Scientist: The target is a HEPN domain-containing protein, possibly just one domain of it: MIKEFQYYINNNLVRKGSPDKIEAEALIKKAEGRIKFSIKTREINENTAPYIFEDIYECLREASQSLMSLKGYKPYSHEVIISFFKKFCNFEEQDVDTFNRYRILRNKTIYRGERVSSEKCKEALNFLVIFLPKIKKEFILQI

The starting design is a 65-residue minibinder: NQVEKNEKQLKVLEEIISDLSEIIKKTKDEEIIGTAAEFLEYIQDLYDEVEEEKKEAEKREKGEQ

Co-folded model of the target and the binder:
């Protein structure tokens, strides 16, 4: 269950420092690089889907973490990003919940060896196409 | 039974969550904090999953409700 943002601060799961625009811009560029050099360069099939899904998730995570860097927050876990979205951003609840389900899936691939099907990977790609521009729009509004 | 199994699982997970949370609060090593925090995140997700499983098992014991 995602906690309110202050919980993560109080429990040392996120750190507040100075706003870091250089880091924020680097994270956005890294996320864009994943699209150009990894995600768009490979066909999604049952063999590639687990690896393409990882890059899709990391693309979204890096873009999302860039917003936190603009406010000086450094998260130690990915669920903090969900709480940050709810406190500081105006994303639709459906989009935030969808990203959170991909966070949970990503952790299952690590800790349980859950495989990502080509269909699930294609769904994640469709979500990336929809949600990444919304993150980038928020980035522009905050700089 | 399933409800009792889930209750035992939740008790163990609560102990793990408590221990990891204390480690994260006490340590100053950012690499250890990061690793422990990612593991804690998964354990909390697992706790939520077991809690939901228990809820479903309780419904089956009461019938279709």
């Amino acid at each position: 269950m995602i906690k309110e943002f202050q919980y993560y601060i109080n429990n040392n799961l996120v750190r507040k420092g100075s706003p870091d625009k250089i880091e924020a811009e680097a994270l956005i560029k890294k996320a864009e690089g994943r699209i150009k050099f990894s995600i768009k360069t490979r066909e999604i099939n049952e063999n590639t889907a687990p690896y393409i899904f990882e890059d899709i998730y990391e693309c979204l995570r890096e873009a999302s973490q860039s917003l936190m860097s603009l406010k000086g927050y450094k998260p130690y876990s990915h669920e903090v990003i969900i709480s940050f979205f709810k406190k500081f951003c105006n994303f639709e609840e459906q989009d935030v919940d969808t990203f959170n389900r991909y966070r949970i899936l990503r952790n299952k691939t690590i800790y349980r060896g859950e495989r990502v099907s080509s269909e699930k990977c294609k769904e994640a790609l469709n979500f990336l196409v929809i949600f990444l521009p919304k993150i980038k729009k928020e980035f522009i509004l905050q700089i | 039974n399933q409800v009792e199994k889930n209750e035992k699982q939740l008790k163990v997970l609560e102990e793990i969550i408590s221990d990891l949370s204390e480690i994260i609060k006490k340590t100053k090593d950012e690499e250890i904090i990061g690793t422990a925090a990612e593991f804690l995140e998964y354990i909390q997700d697992l706790y939520d999953e077991v809690e939901e499983e228990k809820k479903e098992a309780e419904k089956r014991e009461k019938g279709e409700q």

Where does it sit?

Colleague: Its two helices lie against target residues near the N-terminus, from P75 to E79, and from R103 to R112. All structures and outcomes here are model predictions rather than measurements, so real binding may differ. Each round is compared with the reference, the best design so far.

Scientist: The first round is I24V, in binder helix 1. I24 rests against target N12 and L13, and its backbone hydrogen-bonds to N12. What happens?

Colleague: The mutation is predicted to be tolerated, without a gain, so the reference stays. Valine keeps the same contacts, suggesting that the extra carbon of isoleucine contributes little.

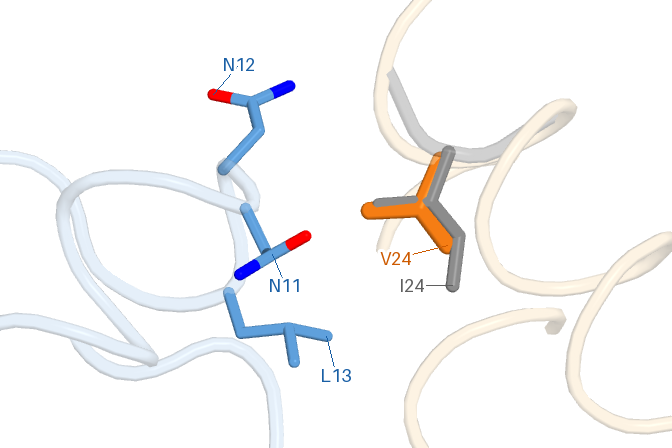
I24V beside target N11, N12 and L13, with the old side chain gray, the new one orange and target residues blue. The close-ups each come from a single predicted structure, whose polar contacts are dashed; the discussion ignores those that don't recur across predictions.

Scientist: What about D45N, in helix 2? Binder D45 forms a salt bridge with target R103 but also lies near the like-charged E79.

Colleague: That is predicted to be severely damaging, and the binder has no reliable placement. Asparagine is similar in shape but neutral, so attraction to R103 probably matters more than repulsion from E79.

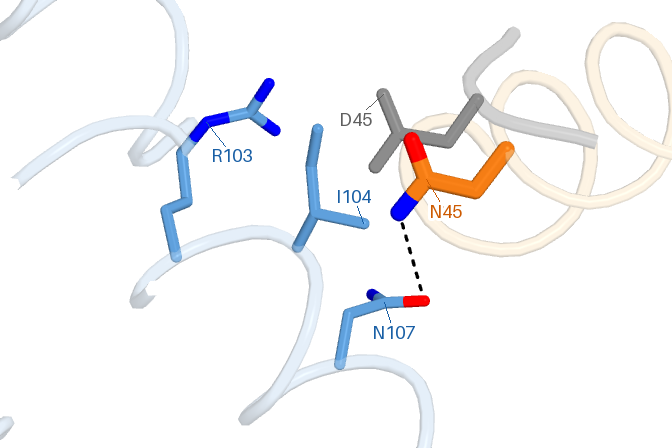
D45N with target R103, I104 and N107.

Scientist: Next is E41D, one turn away. Binder E41 lies against target S77, H78 and E79, hydrogen-bonds to N107 and the backbone of H78 and E79, and pairs with R103.

Colleague: Shortening it is predicted to be advantageous, and this becomes the reference. D41 keeps those hydrogen bonds and the salt bridge. Binder A37 now meets target S77, binder E38 pairs with target R106, and binder Y42 rests on target N107. The shorter acid may let the helix settle more snugly.

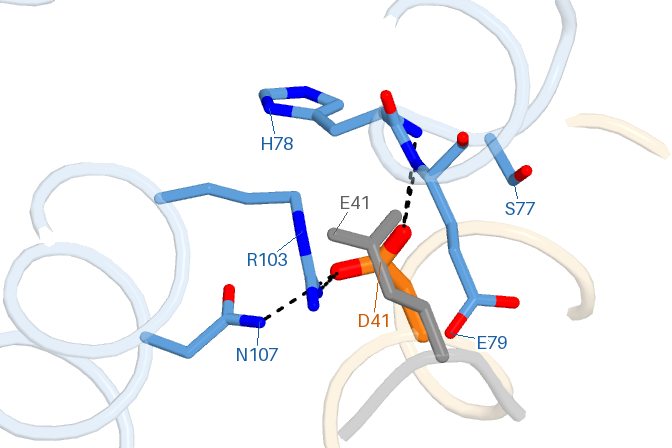
E41D with target S77, H78, E79, R103 and N107.

Scientist: And K25W/D41Q/Y42V? Binder K25 hydrogen-bonds to target N11, D41 holds the network you just described, and Y42 lies on target N107 and Y111 while hydrogen-bonding to R112.

Colleague: Severely damaging, according to the prediction, with no dependable pose. Losing the charge at 41 or the ring at 42 could each hurt, as could the bulky tryptophan, but their effects cannot be separated.

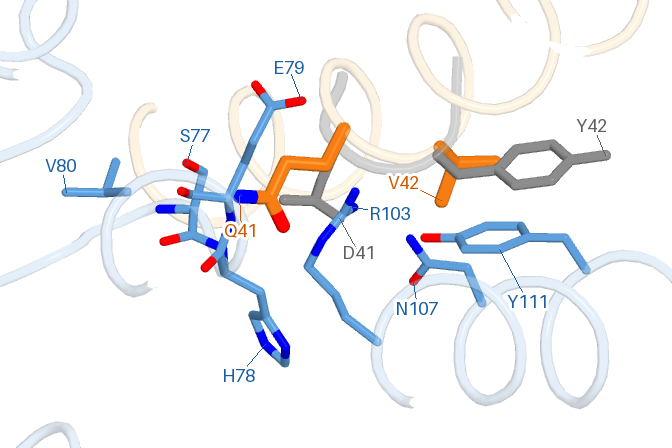
D41Q and Y42V, laid onto the reference pose, with target S77, H78, E79, V80, R103, N107 and Y111.

Scientist: How does Q44T/D45N/K59R fare? Binder Q44 only grazes target M1 and E79, D45 now bonds to target N107 as well as R103, and K59 has no lasting contact.

Colleague: The combination is predicted to be very damaging, and the binder's position is again uncertain. D45N is the likeliest cause, given its earlier effect alone.

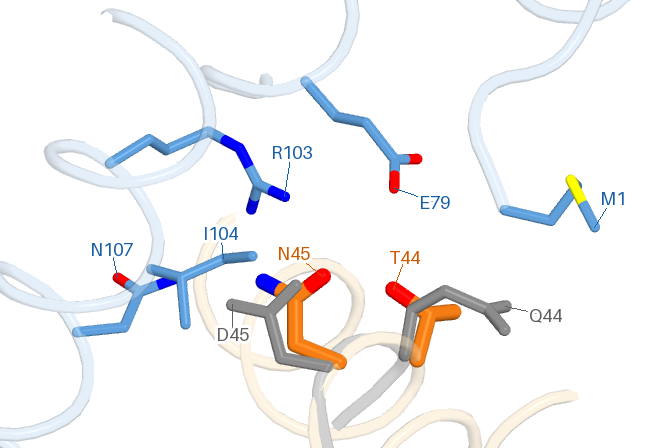
D45N and Q44T, laid onto the reference pose, with target M1, E79, R103, I104 and N107.

Scientist: Then take D45N alone, now with D41 in place. It again replaces the acid that contacts target R103 and N107.

Colleague: It is still predicted to be severely damaging. This time there is a pose: N45 hydrogen-bonds to R103, but the salt bridge and the bond to N107 are gone, and binder D41 stops resting on target H78. A neutral hydrogen bond seems a poor substitute for the charge pair.

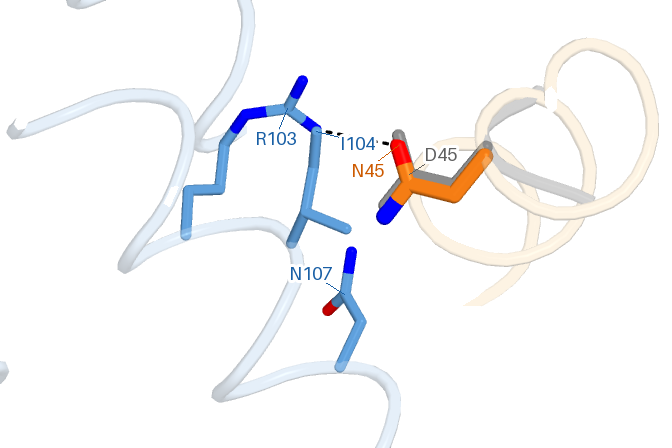
D45N with target R103, I104 and N107.

Scientist: What of G34E/L40V/D41P? In helix 2, G34 brushes target Y76, L40 leans on target L13, and D41 reaches target H78, E79, R103 and N107.

Colleague: Together they are predicted to be heavily damaging, and no trustworthy pose emerges. Proline removes the acid and tends to break a helix in its middle, which makes it a suspect, though the other mutations may contribute.

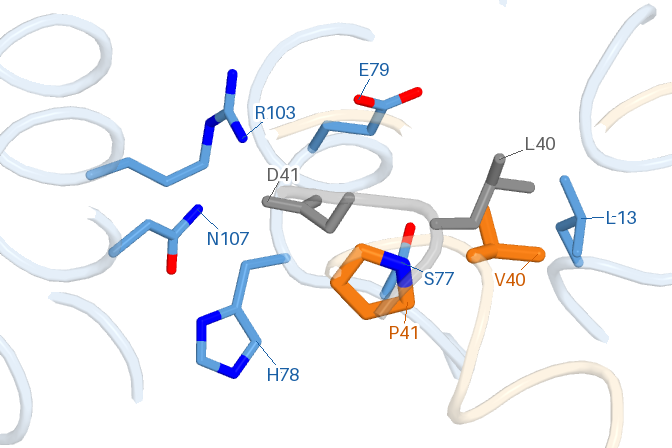
D41P and L40V with target L13, S77, H78, E79, R103 and N107.

Scientist: G34I/Q44Y enlarges two binder residues with only glancing contacts, G34 with target Y76 and Q44 with target M1 and E79.

Colleague: The pair is predicted to be tolerated, leaving the reference unchanged. I34 settles on Y76 and Y44 hydrogen-bonds to target Y7, but binder E38 loses its salt bridge to target R106. The gains and the loss may cancel.

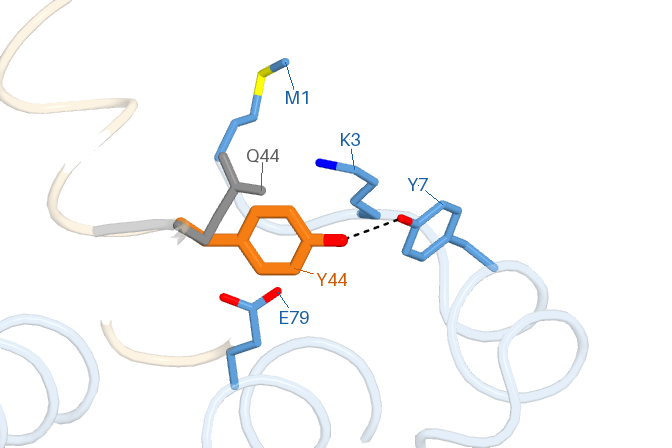
Q44Y with target M1, K3, Y7 and E79.

Scientist: Now I24V/K25D/D48S. Binder I24 contacts target N12 and L13, K25 bonds to target N11, and D48 bonds to the backbone of target M1.

Colleague: This round is predicted to be damaging. V24 keeps its packing but loses the backbone bond, D25 bonds to N12 instead of N11, and S48 still reaches M1. Since I24V alone was neutral in the starting design, suspicion leans toward the other two.

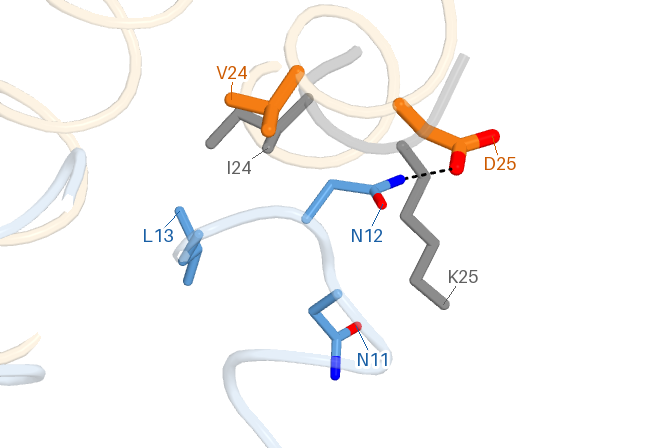
I24V and K25D with target N11, N12 and L13.

Scientist: What does E49R do? Binder E49, farther along helix 2, forms a salt bridge with target R112.

Colleague: Reversing that charge is predicted to be severely damaging. R49 puts a positive charge beside R112, and binder Y42 now rests against that arginine without its hydrogen bond. Attraction has become repulsion, which probably explains the drop.

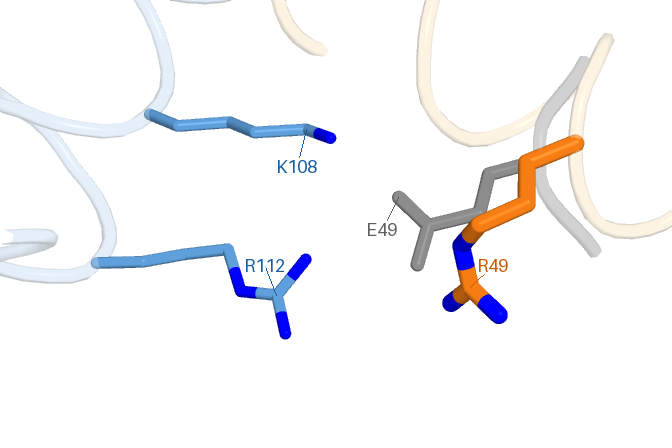
E49R with target K108 and R112.

Scientist: And K25L/Y42M/E49Q? Binder K25 bonds to target N11, Y42 lies on target N107 and Y111, and both Y42 and E49 engage target R112.

Colleague: The prediction is again strongly damaging. L25 touches N11 without a hydrogen bond, M42 lies along target N107, I110 and Y111, and Q49 bonds to Y111. Packing also disappears between binder F39 and Y111, and between binder D41 and target R103. Losing both links to R112 is a plausible cause, though no mutation is isolated.

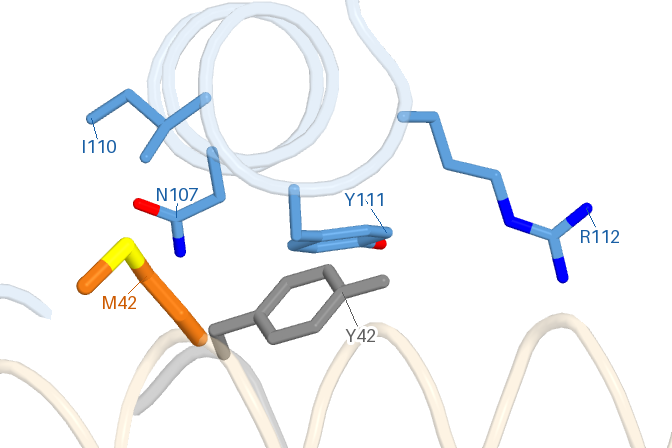
Y42M with target N107, I110, Y111 and R112.

Scientist: Consider G34P/L40A, where binder G34 skims target Y76 and L40 rests on target L13.

Colleague: These are predicted to be damaging. P34 does reach Y76, but A40 leaves L13, and binder S21 replaces K25 in bonding to target N11. Binder D48 also comes near the like-charged target E79. Lost hydrophobic packing or strain from proline could be responsible.

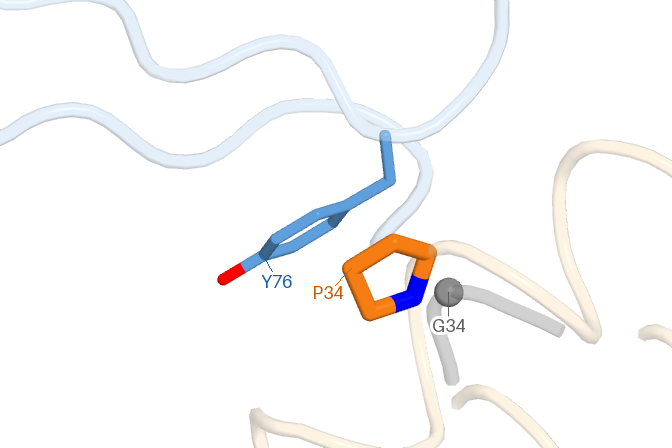
G34P with target Y76.

Scientist: What about D19A/I33K? D19, in helix 1, has no stable target contact, while I33, in helix 2, lies on target Y76.

Colleague: The pair is predicted to be advantageous and becomes the reference. A19 stays clear of the target, K33 still lies on Y76, and binder E38 gains contact with target H78. However, binder I24 loses its backbone bond to target N12, and binder D48 nears target E79. These contacts do not clearly explain the gain; alanine's preference for helices might help.

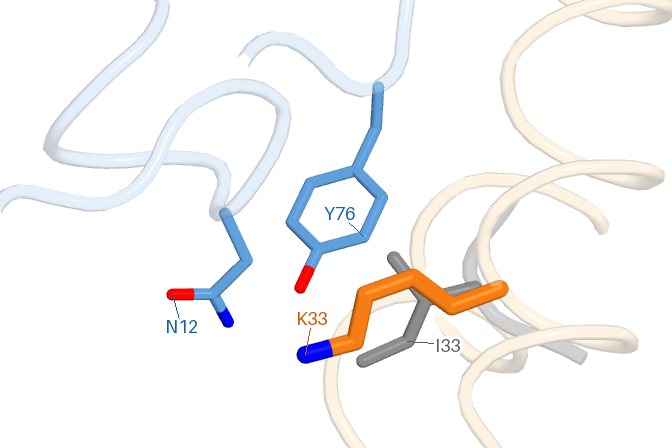
I33K with target N12 and Y76.

Scientist: Next comes Q44S. Binder Q44 now makes only faint contact with target K3 and E79.

Colleague: It is predicted to be tolerated, with no real change, so Q44 stays. Serine just brushes E79, suggesting that this position contributes little.

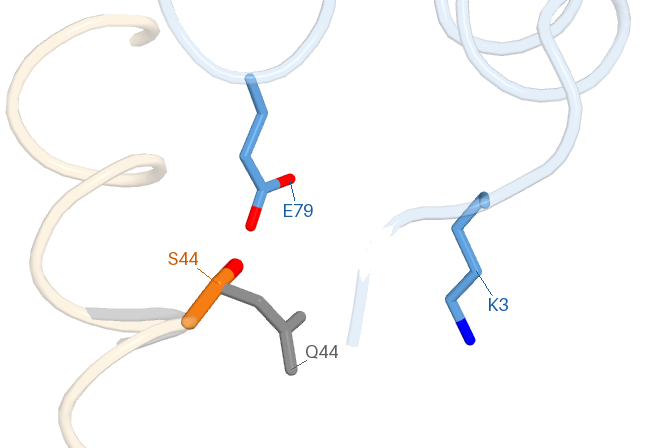
Q44S with target K3 and E79.

Scientist: How about S21H/G34L/E38D? Binder S21 has no consistent contact, G34 skims target Y76, and E38 touches target H78 while pairing with R106.

Colleague: This set is predicted to be advantageous, making it the new reference. H21 hydrogen-bonds to target Y7 and rests on N11, L34 covers Y76, and D38 keeps the R106 salt bridge while bonding to target Y111. Binder K33 also reaches target N12, and the backbone of binder F39 bonds to Y111, although binder D41 packs less against target R103. Added packing and hydrogen bonds probably help, but the credit belongs to the set.

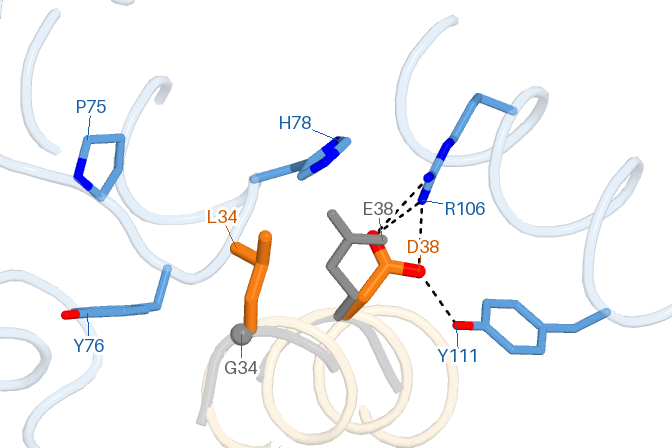
E38D and G34L with target P75, Y76, H78, R106 and Y111.

Scientist: Then S18N/L34Y/D41E. Binder S18 makes no regular contact, L34 lies on target Y76, and D41 engages target H78, E79, R103 and N107.

Colleague: That combination is predicted to be damaging. N18 stays free, Y34 remains on Y76, and E41 keeps the polar network, while binder Q44 gains a bond to target Y7. E41 touches target S77 again, and binder A37 loses it. This fits the earlier preference for the shorter acid, though the other mutations may share the blame.

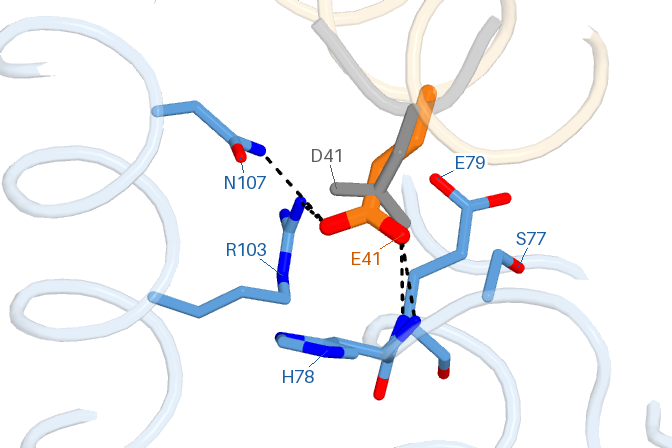
D41E with target S77, H78, E79, R103 and N107.

Scientist: And L40F/D45N? Binder L40 sits against target L13, and D45 contacts target R103 and N107.

Colleague: The predicted effect is severely damaging. F40 still meets L13, but N45 keeps only the bond to N107. Among other shifts, binder Y42 loses its hydrogen bond to target R112. D45N alone was just as unfavorable, so little can be concluded about phenylalanine.

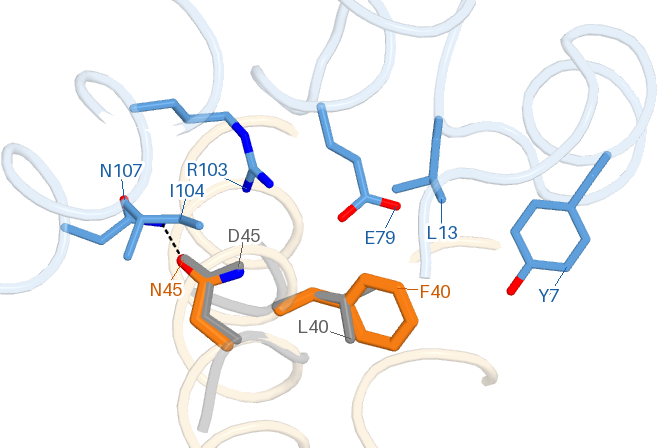
D45N and L40F with target Y7, L13, E79, R103, I104 and N107.

Scientist: Which design is best overall?

Colleague: The one carrying D19A/S21H/I33K/G34L/E38D/E41D, which is predicted to be far better than the start and has a confidently modelled interface: NQVEKNEKQLKVLEEIISALHEIIKKTKDEEIKLTAADFLDYIQDLYDEVEEEKKEAEKREKGEQ

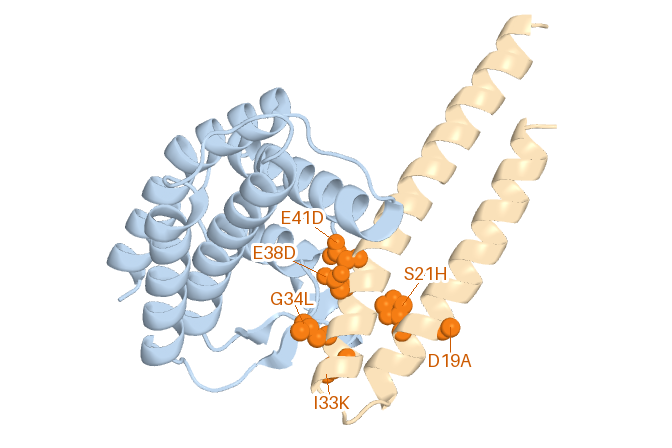
The final complex, with the target pale blue, the binder pale orange and side chains that differ from the start as orange spheres.

Scientist: So what does this target want from a binder?

Colleague: The predictions favor a row of acids along helix 2, facing the target's arginines: D38 at R106, D41 and D45 at R103, and E49 at R112. Single mutations give the firmest support, favoring aspartate over glutamate at 41, aspartate over asparagine at 45, and glutamate over arginine at 49.

Around those acids, the favored design places binder F39 and Y42 against target Y111, with Y42 also bonding to R112. Binder K33, L34 and A37 cover target Y76, binder I24 and L40 meet target L13, and binder H21 reaches target Y7 and N11. Support for these is less direct, coming largely from contacts and combined mutations. Position 44 appears permissive, and 24 accepts valine.

The predictions argue against neutralizing binder D45 or putting a positive charge opposite target R112. More tentatively, they also disfavor proline in helix 2, shrinking L40 and replacing Y42.